# Side-chain substitutions in a nanobody against SpoVG

The target was septation protein SpoVG from Eubacteriales, possibly a single domain of it: MEITDIKLRKLFNEGPLEAIYSITFDNELALHDVKLVKKEEGYIVVMPNRRLSNGLFKDIVHPINSVFRDKISSQIVNFHKNSLSNSEITLK

The starting binder was a nanobody of 116 residues: EVKLVESGGGLVQPGGSLRLSCAASGSLDDFIAIGWYRQTPGKQRDLVADITSNGGLNYGDSVKGRFTISRDNTKNTVYLQMNSLKPEDTAVYYCYGQDFLIRVYWGQGTQVTVSS

Here is the predicted structure of the unmutated complex.
């Protein structure tokens, strides 16, 4: 399963949430609301989630193995870092 | 490791007030949600109040208008001001946090007892 597109949807100036991405797999499935959270020692990629009736959050979609989880995370993080260094990307 | 430490519980008469504090070992910005649950014996933990990373405040139906949640980022502390307390509010109150990897962290709990 391959990421075929990464699109920046929103960039934030403050707080731990830095960006919202959409990613497309195999040109067939789009995943929206993938969040990039800045940490002191790097980034965390957060899957789309919703709040349950008991108040806790749960992922709507998640990678089911560590290989795919690492693949998604590294590709989004690398895309994000390259975009920031390029500074030519205009966000809407 | 994330640590959450509650304080401020105790015995109070009906109609009284109490303020709970929860100190986090790290930044409050590490959490998608942070706040308070409570539990009576034999029941599930119920949401009392929390603050989400987007600044949203959420309250359980039974505490709306009586309880106020707030945070102090400089002290990495979340507060629960409990006013107009009722015997039904008697429970162990747990500070909780949920991080952006959807992991849940609980404090040890503090007893609040509302009784005459």
């Amino acid at each position: 399963m391959e990421i075929t597109d990464i699109k920046l949807r929103k960039l934030f100036n403050e707080g731990p949430l830095e960006a919202i991405y959409s990613i497309t797999f195999d040109n067939e499935l789009a995943l929206h609301d993938v969040k990039l959270v800045k940490k002191e020692e790097g980034y965390i990629v957060v899957m789309p989630n919703r709040r349950l009736s008991n108040g806790l959050f749960k992922d709507i979609v998640h990678p089911i193995n560590s290989v795919f989880r690492d693949k998604i995370s590294s590709q989004i993080v690398n895309f994000h870092k390259n975009s920031l260094s390029n500074s030519e990307i205009t966000l809407k | 490791e994330v640590k959450l430490v509650e304080s401020g519980g105790g015995l109070v008469q009906p109609g009284g007030s109490l303020r709970l504090s929860c100190a986090a070992s790290g930044s409050l910005d590490d959490f998608i949600a942070i706040g308070w649950y409570r539990q009576t014996p034999g029941k599930q933990r119920d949401l009392v109040a929390d603050i989400t990373s987007n600044g949203g405040l959420n309250y359980g139906d039974s505490v709306k208008g009586r309880f106020t949640i707030s945070r102090d980022n400089t002290k990495n502390t979340v507060y629960l001001q409990m006013n107009s307390l009722k015997p039904e509010d008697t429970a162990v109150y747990y500070c909780y946090g949920q991080d952006f990897l959807i992991r849940v962290y609980w404090g040890q709990g503090t007893q609040v007892t509302v009784s005459s």

All structures and binding outcomes here were computed, and none was measured. Numbering runs sequentially along each chain, without an antibody numbering scheme.

## The site

The modelled site lay mostly on the target's strands. It offered hydrophobic side chains at Val37, Ile44, Val46, Leu56 and Phe57, with polar or charged ones nearby at Lys39, Asn49, Arg51, Asn54 and Asp59. The nanobody met it with all three CDR loops and framework residue Tyr37.

Each step made a substitution in the best design so far, called the reference. The starting binder was the first reference.

## Step 1: I32W

The binder's Ile32, in CDR1, rested against target Phe57. On the matter of I32W, predicted binding was essentially unaffected, and the reference stayed.

Trp32 kept Phe57 and reached target Lys35, Val46 and Asn49. Elsewhere, binder Asn58 met target Arg51 and binder Gln98 met target Leu56, while binder Ile102 lost Asn49. A large ring evidently fitted, but broader contact brought no clear advantage.

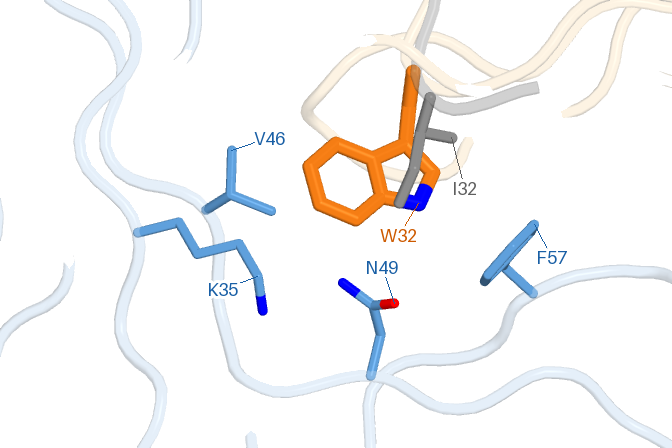
I32W beside target Lys35, Val46, Asn49 and Phe57, with the old side chain gray, the new one orange and target residues blue. These views use one predicted model apiece and draw its polar contacts as dashes; the text goes by what most predictions agree on, which may be fewer bonds.

## Step 2: L101F

Leu101, in the binder's CDR3, only grazed target Ile44 and Val45. In a word, the prediction for L101F was worse.

The variant had no reliable pose, so its contacts could not be read. A rigid ring may have been hard to accommodate at this edge of the interface.

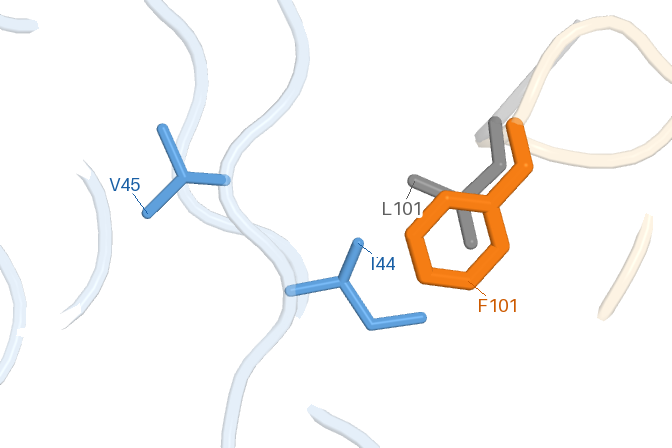
L101F with target Ile44 and Val45.

## Step 3: Q98W

The binder's Gln98, in CDR3, lay against target Phe57 and hydrogen-bonded to its backbone. As far as predicted binding went, Q98W was detrimental.

No dependable placement emerged. Tryptophan probably could not reproduce the hydrogen bond of glutamine's slender amide.

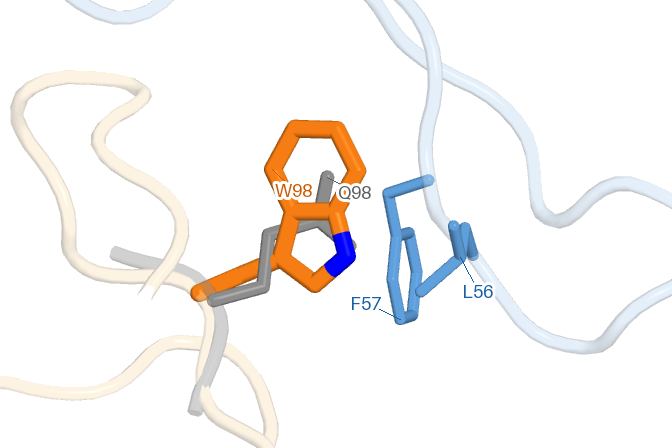
Q98W laid onto the earlier design's pose, with target Leu56 and Phe57.

## Step 4: F100W

The binder's Phe100, in CDR3, sat on target Val37 and Val46. Set against the reference, F100W came out ahead in the prediction and was carried forward.

Trp100 touched the same valines. With no new partner to explain the gain, one plausible reading is that the larger indole covered this hydrophobic patch more fully.

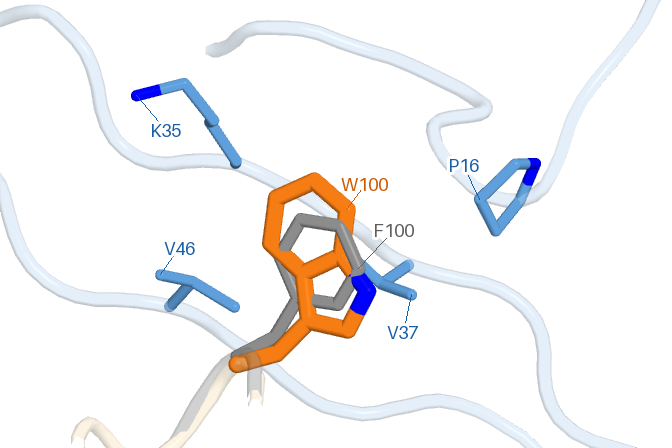
F100W with target Pro16, Lys35, Val37 and Val46.

## Step 5: A33L

Ala33, in the binder's CDR1, placed its methyl group against target Phe57. The binder with A33L was predicted to fall far short of the reference.

Its pose was too uncertain to interpret. Leucine is chemically suited to an aromatic neighbour, so lack of room was the likelier problem.

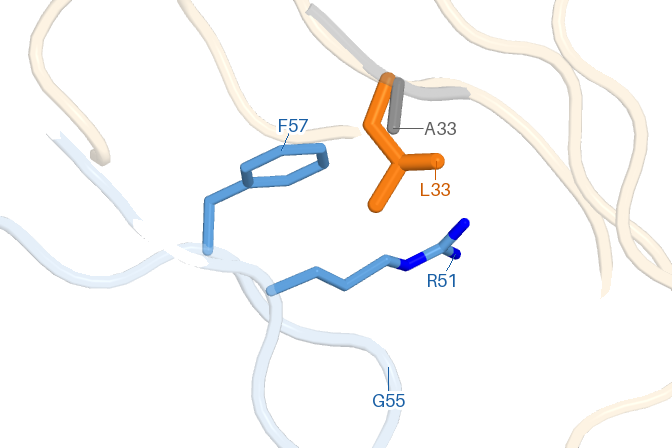
A33L with target Arg51, Gly55 and Phe57.

## Step 6: Q98M

The binder's Gln98 still touched target Phe57 and bonded to its backbone. When Q98M was applied, predicted binding went down sharply.

Again the complex could not be modelled with confidence. Methionine is close to glutamine in size but lacks the amide, which suggested that the hydrogen bond mattered and that bulk alone did not explain step 3.

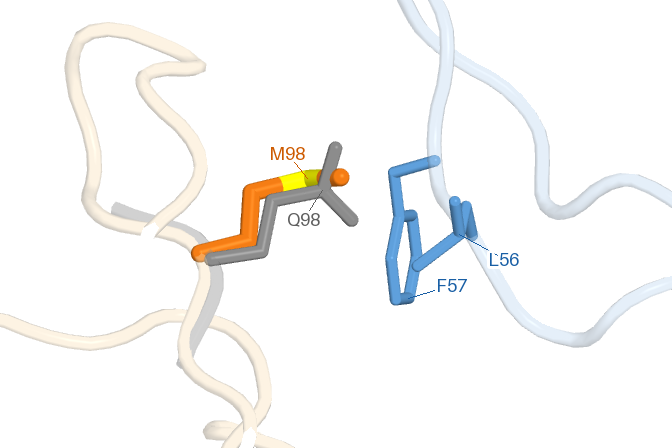
Q98M laid onto the earlier design's pose, with target Leu56 and Phe57.

## Step 7: L101M

In the reference carrying Trp100, binder Leu101 leaned on target Ile44. With L101M, computed binding was about the same, so leucine remained.

Met101 also lay against Ile44. Together with step 2, this suggested that the position accepted aliphatic chains more readily than a ring.

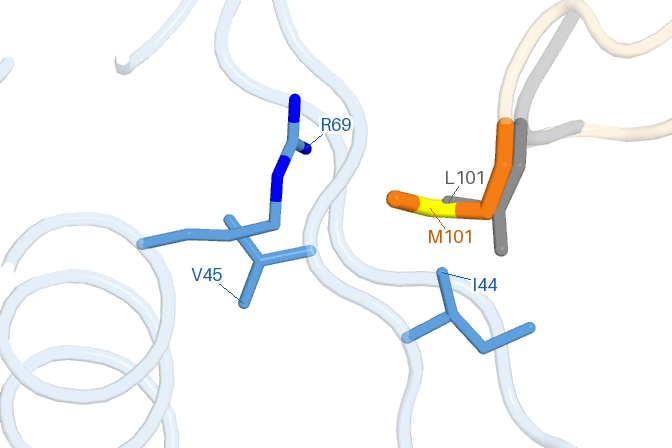
L101M with target Ile44, Val45 and Arg69.

## Step 8: I102F

The binder's Ile102, in CDR3, contacted target Asn49 and Phe57. The one-word prediction for I102F was better, and it joined F100W in the reference.

Phe102 kept those partners and added target Asp59, although binder Leu101 lost touch with Ile44. A flat ring probably filled the space beside Phe57 better than branched isoleucine did.

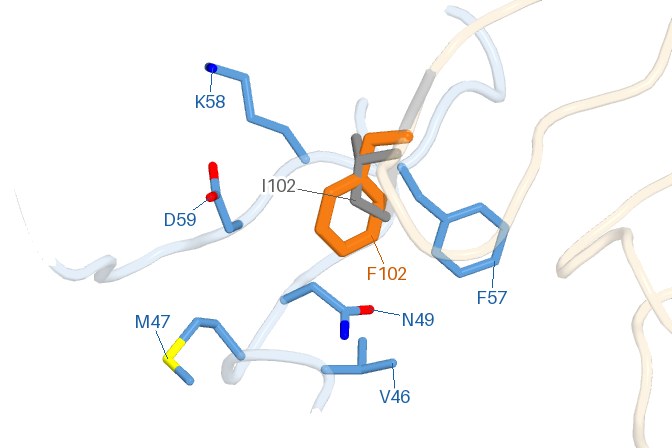
I102F with target Val46, Met47, Asn49, Phe57, Lys58 and Asp59.

## Step 9: W100Y

The binder's Trp100 now spanned target Pro16, Val37 and Val46. For predicted binding, W100Y was neutral, and tryptophan was retained.

Tyr100 held the valines and exchanged Pro16 for Ile44. Binder Asp29 also lost Pro16, while binder Tyr37 gained target Leu56. Tyrosine and tryptophan both extend further than phenylalanine, which may be why either served this patch.

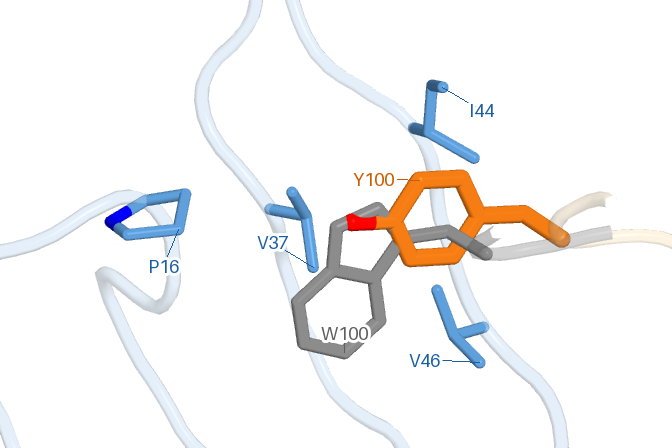
W100Y with target Pro16, Val37, Ile44 and Val46.

## Step 10: A33D

The binder's Ala33 remained tucked against target Phe57. Compared with the reference, A33D ranked lower in predicted binding.

Asp33 stayed on Phe57 and formed a salt bridge with target Arg51, while binder Trp100 lost Pro16. The ion pair apparently did not repay the cost of putting a larger, charged group in a tight spot. As with leucine, the result pointed to a preference for a small residue.

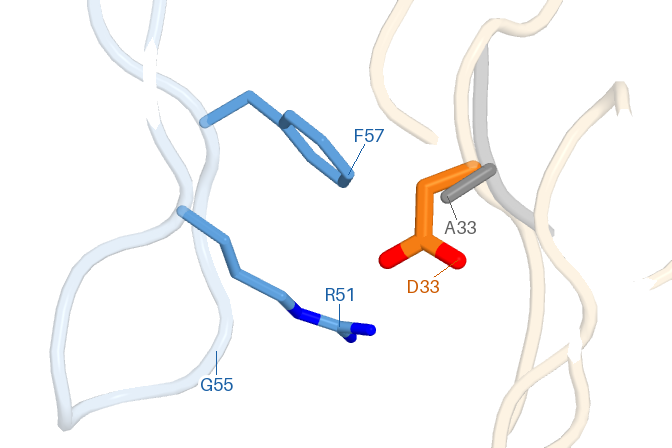
A33D with target Arg51, Gly55 and Phe57.

## Step 11: Q98W

In the reference carrying Trp100 and Phe102, binder Gln98 touched target Leu56 and Phe57 and kept its backbone hydrogen bond. Here the binder with Q98W was predicted to underperform by a wide margin.

It once more lacked a credible pose. The neighbouring aromatic substitutions did not appear to make the amide dispensable.

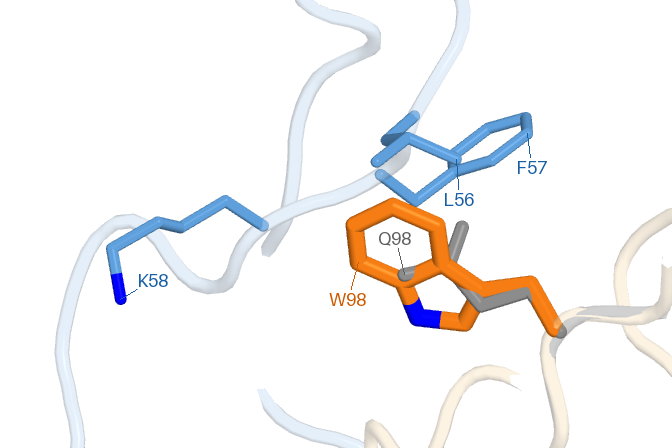
Q98W laid onto the earlier design's pose, with target Leu56, Phe57 and Lys58.

## Step 12: D50W

Asp50, in the binder's CDR2, formed a salt bridge with target Arg51. With D50W applied, expected binding dropped steeply.

No trustworthy complex was obtained. The substitution removed arginine's charge partner and added considerable bulk, and either could have been responsible.

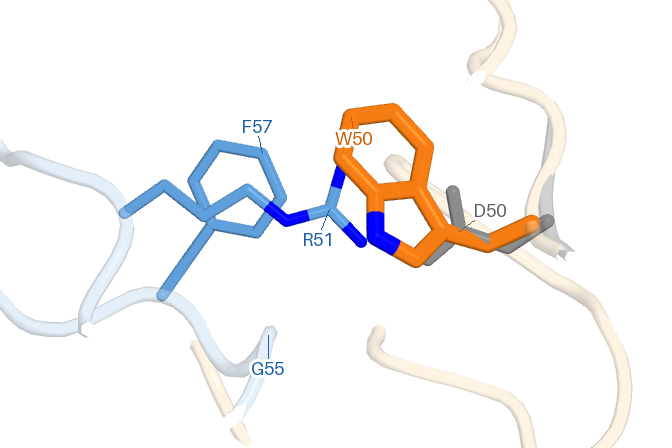
D50W laid onto the earlier design's pose, with target Arg51, Gly55 and Phe57.

## Step 13: D30E

The binder's Asp30, in CDR1, made a salt bridge with target Lys39. On the matter of D30E, predicted binding hardly changed, and the reference stood.

Glu30 kept the charge but had no persistent contact with the target. The bridge therefore seemed to contribute little, as is common for ion pairs exposed to water.

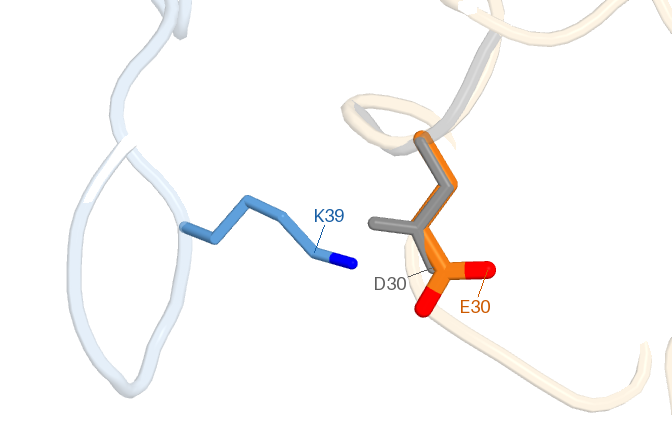
D30E with target Lys39.

## Step 14: Y96F

Tyr96, at the base of the binder's CDR3, pressed on target Leu56. In a word, Y96F was predicted to be neutral, and it was not kept.

Phe96 made the same contact. The hydroxyl appeared unnecessary, which is reasonable against a nonpolar leucine.

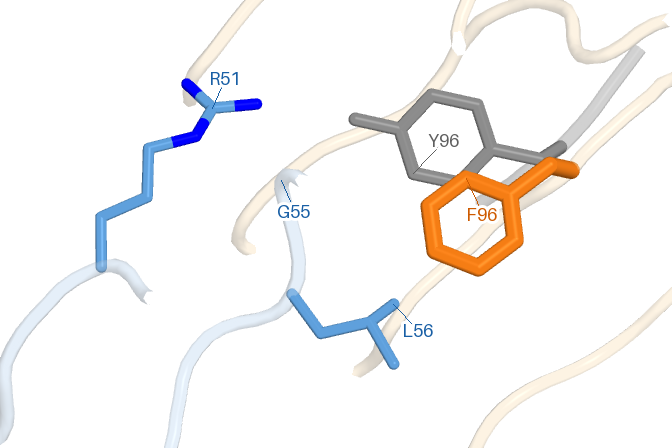
Y96F with target Arg51, Gly55 and Leu56.

## Step 15: Q98Y

The binder's Gln98 still lay against target Leu56 and Phe57, hydrogen-bonded to the latter's backbone. For binding the target, Q98Y was computed to be strongly detrimental.

The pose was again unresolved. Tyrosine can form hydrogen bonds, but its hydroxyl sits at the far end of a ring. Like tryptophan and methionine, it probably could not put a polar group where the amide had been.

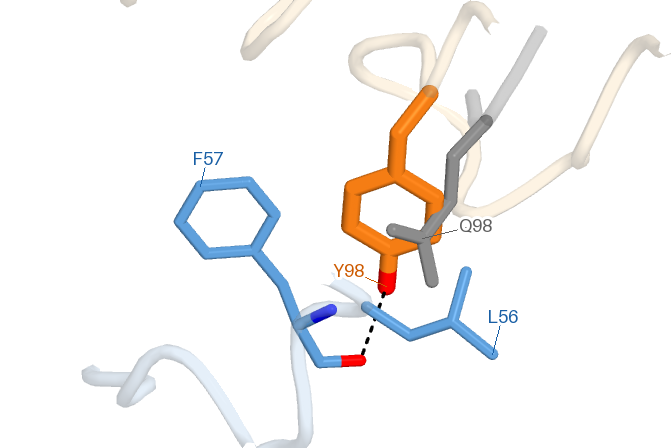
Q98Y with target Leu56 and Phe57.

## Step 16: Y96M

The binder's Tyr96 still had target Leu56 as its partner. Y96M outperformed the reference in the prediction and was carried forward with F100W and I102F.

Met96 remained on Leu56, and binder Trp100 and Leu101 both gained contact with target Ile44. Since phenylalanine had made no clear difference, the benefit may have come from replacing a rigid ring with a flexible chain, letting CDR3 settle closer.

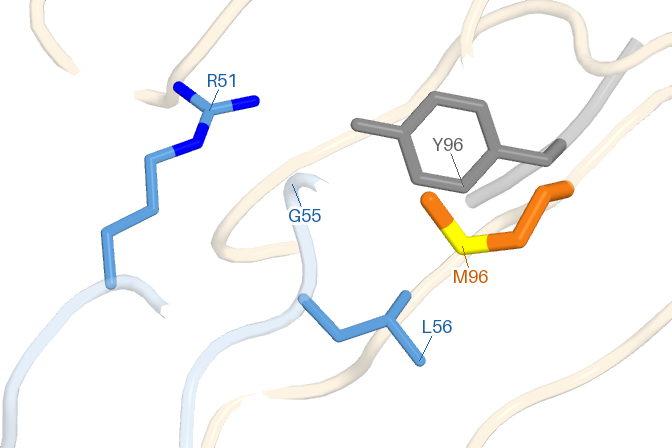
Y96M with target Arg51, Gly55 and Leu56.

## Step 17: I32E

In the reference now carrying Met96, binder Ile32 still rested on target Phe57. The binder with I32E was predicted to bind far less well.

Glu32 touched Phe57 and made a salt bridge with target Lys35, but binder Asn58 lost target Arg51 and binder Leu101 lost Ile44. Where isoleucine and tryptophan had fitted, a carboxylate probably paid too much for shedding its water.

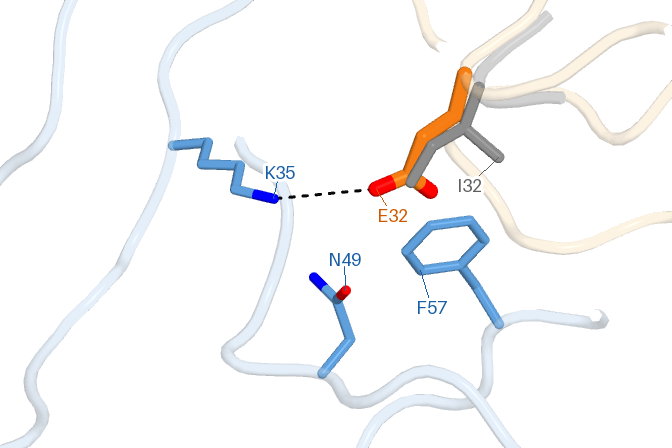
I32E with target Lys35, Asn49 and Phe57.

## Step 18: I32T

The binder's Ile32 again began against target Phe57. When I32T was applied, predicted binding went down.

Thr32 had no lasting target contact, and the same contacts of binder Asn58 and Leu101 disappeared as in step 17. Threonine is branched like isoleucine but shorter and more polar, so it probably offered Phe57 too little hydrophobic surface.

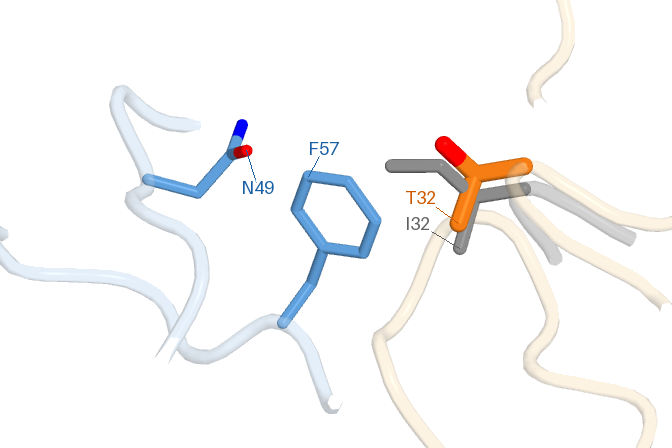
I32T with target Asn49 and Phe57.

## The resulting design

The best design came from step 16 and carried Y96M+F100W+I102F, all in CDR3. It was predicted to bind far better than the starting nanobody, with a confidently modelled interface.

Its sequence was: EVKLVESGGGLVQPGGSLRLSCAASGSLDDFIAIGWYRQTPGKQRDLVADITSNGGLNYGDSVKGRFTISRDNTKNTVYLQMNSLKPEDTAVYYCMGQDWLFRVYWGQGTQVTVSS

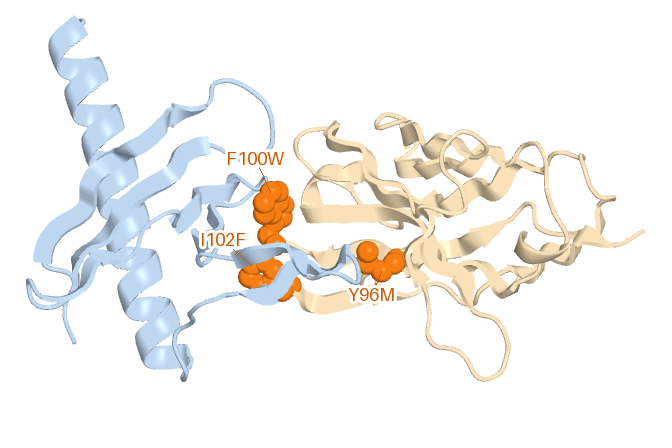
The whole final complex, with the target pale blue, the binder pale orange and the side chains that differ from the start as orange spheres.

## What this target wants from a binder

The predictions favored close packing around target Phe57, which was enclosed by binder residues 32, 33, 52, 98 and 102. Position 32 suited a sizeable hydrophobic residue, isoleucine or tryptophan, while position 33 did best with alanine and position 102 with phenylalanine. Position 98 favored glutamine, hydrogen-bonded to the Phe57 backbone, over every replacement tried.

Across target Val37, Ile44 and Val46, the predictions favored tryptophan or tyrosine at binder position 100, flanked by leucine or methionine at 101. Against target Leu56, they preferred flexible methionine to an aromatic ring at position 96. They also supported keeping binder Asp50 opposite target Arg51, although only tryptophan was tried in its place. The salt bridge from binder Asp30 to target Lys39 appeared dispensable.

The predictions disfavored replacing the amide at 98, enlarging 33, putting a ring at 50 or 101, and making 32 small and polar. They also disfavored acidic residues at 32 and 33, beside target Phe57, even when these formed new salt bridges.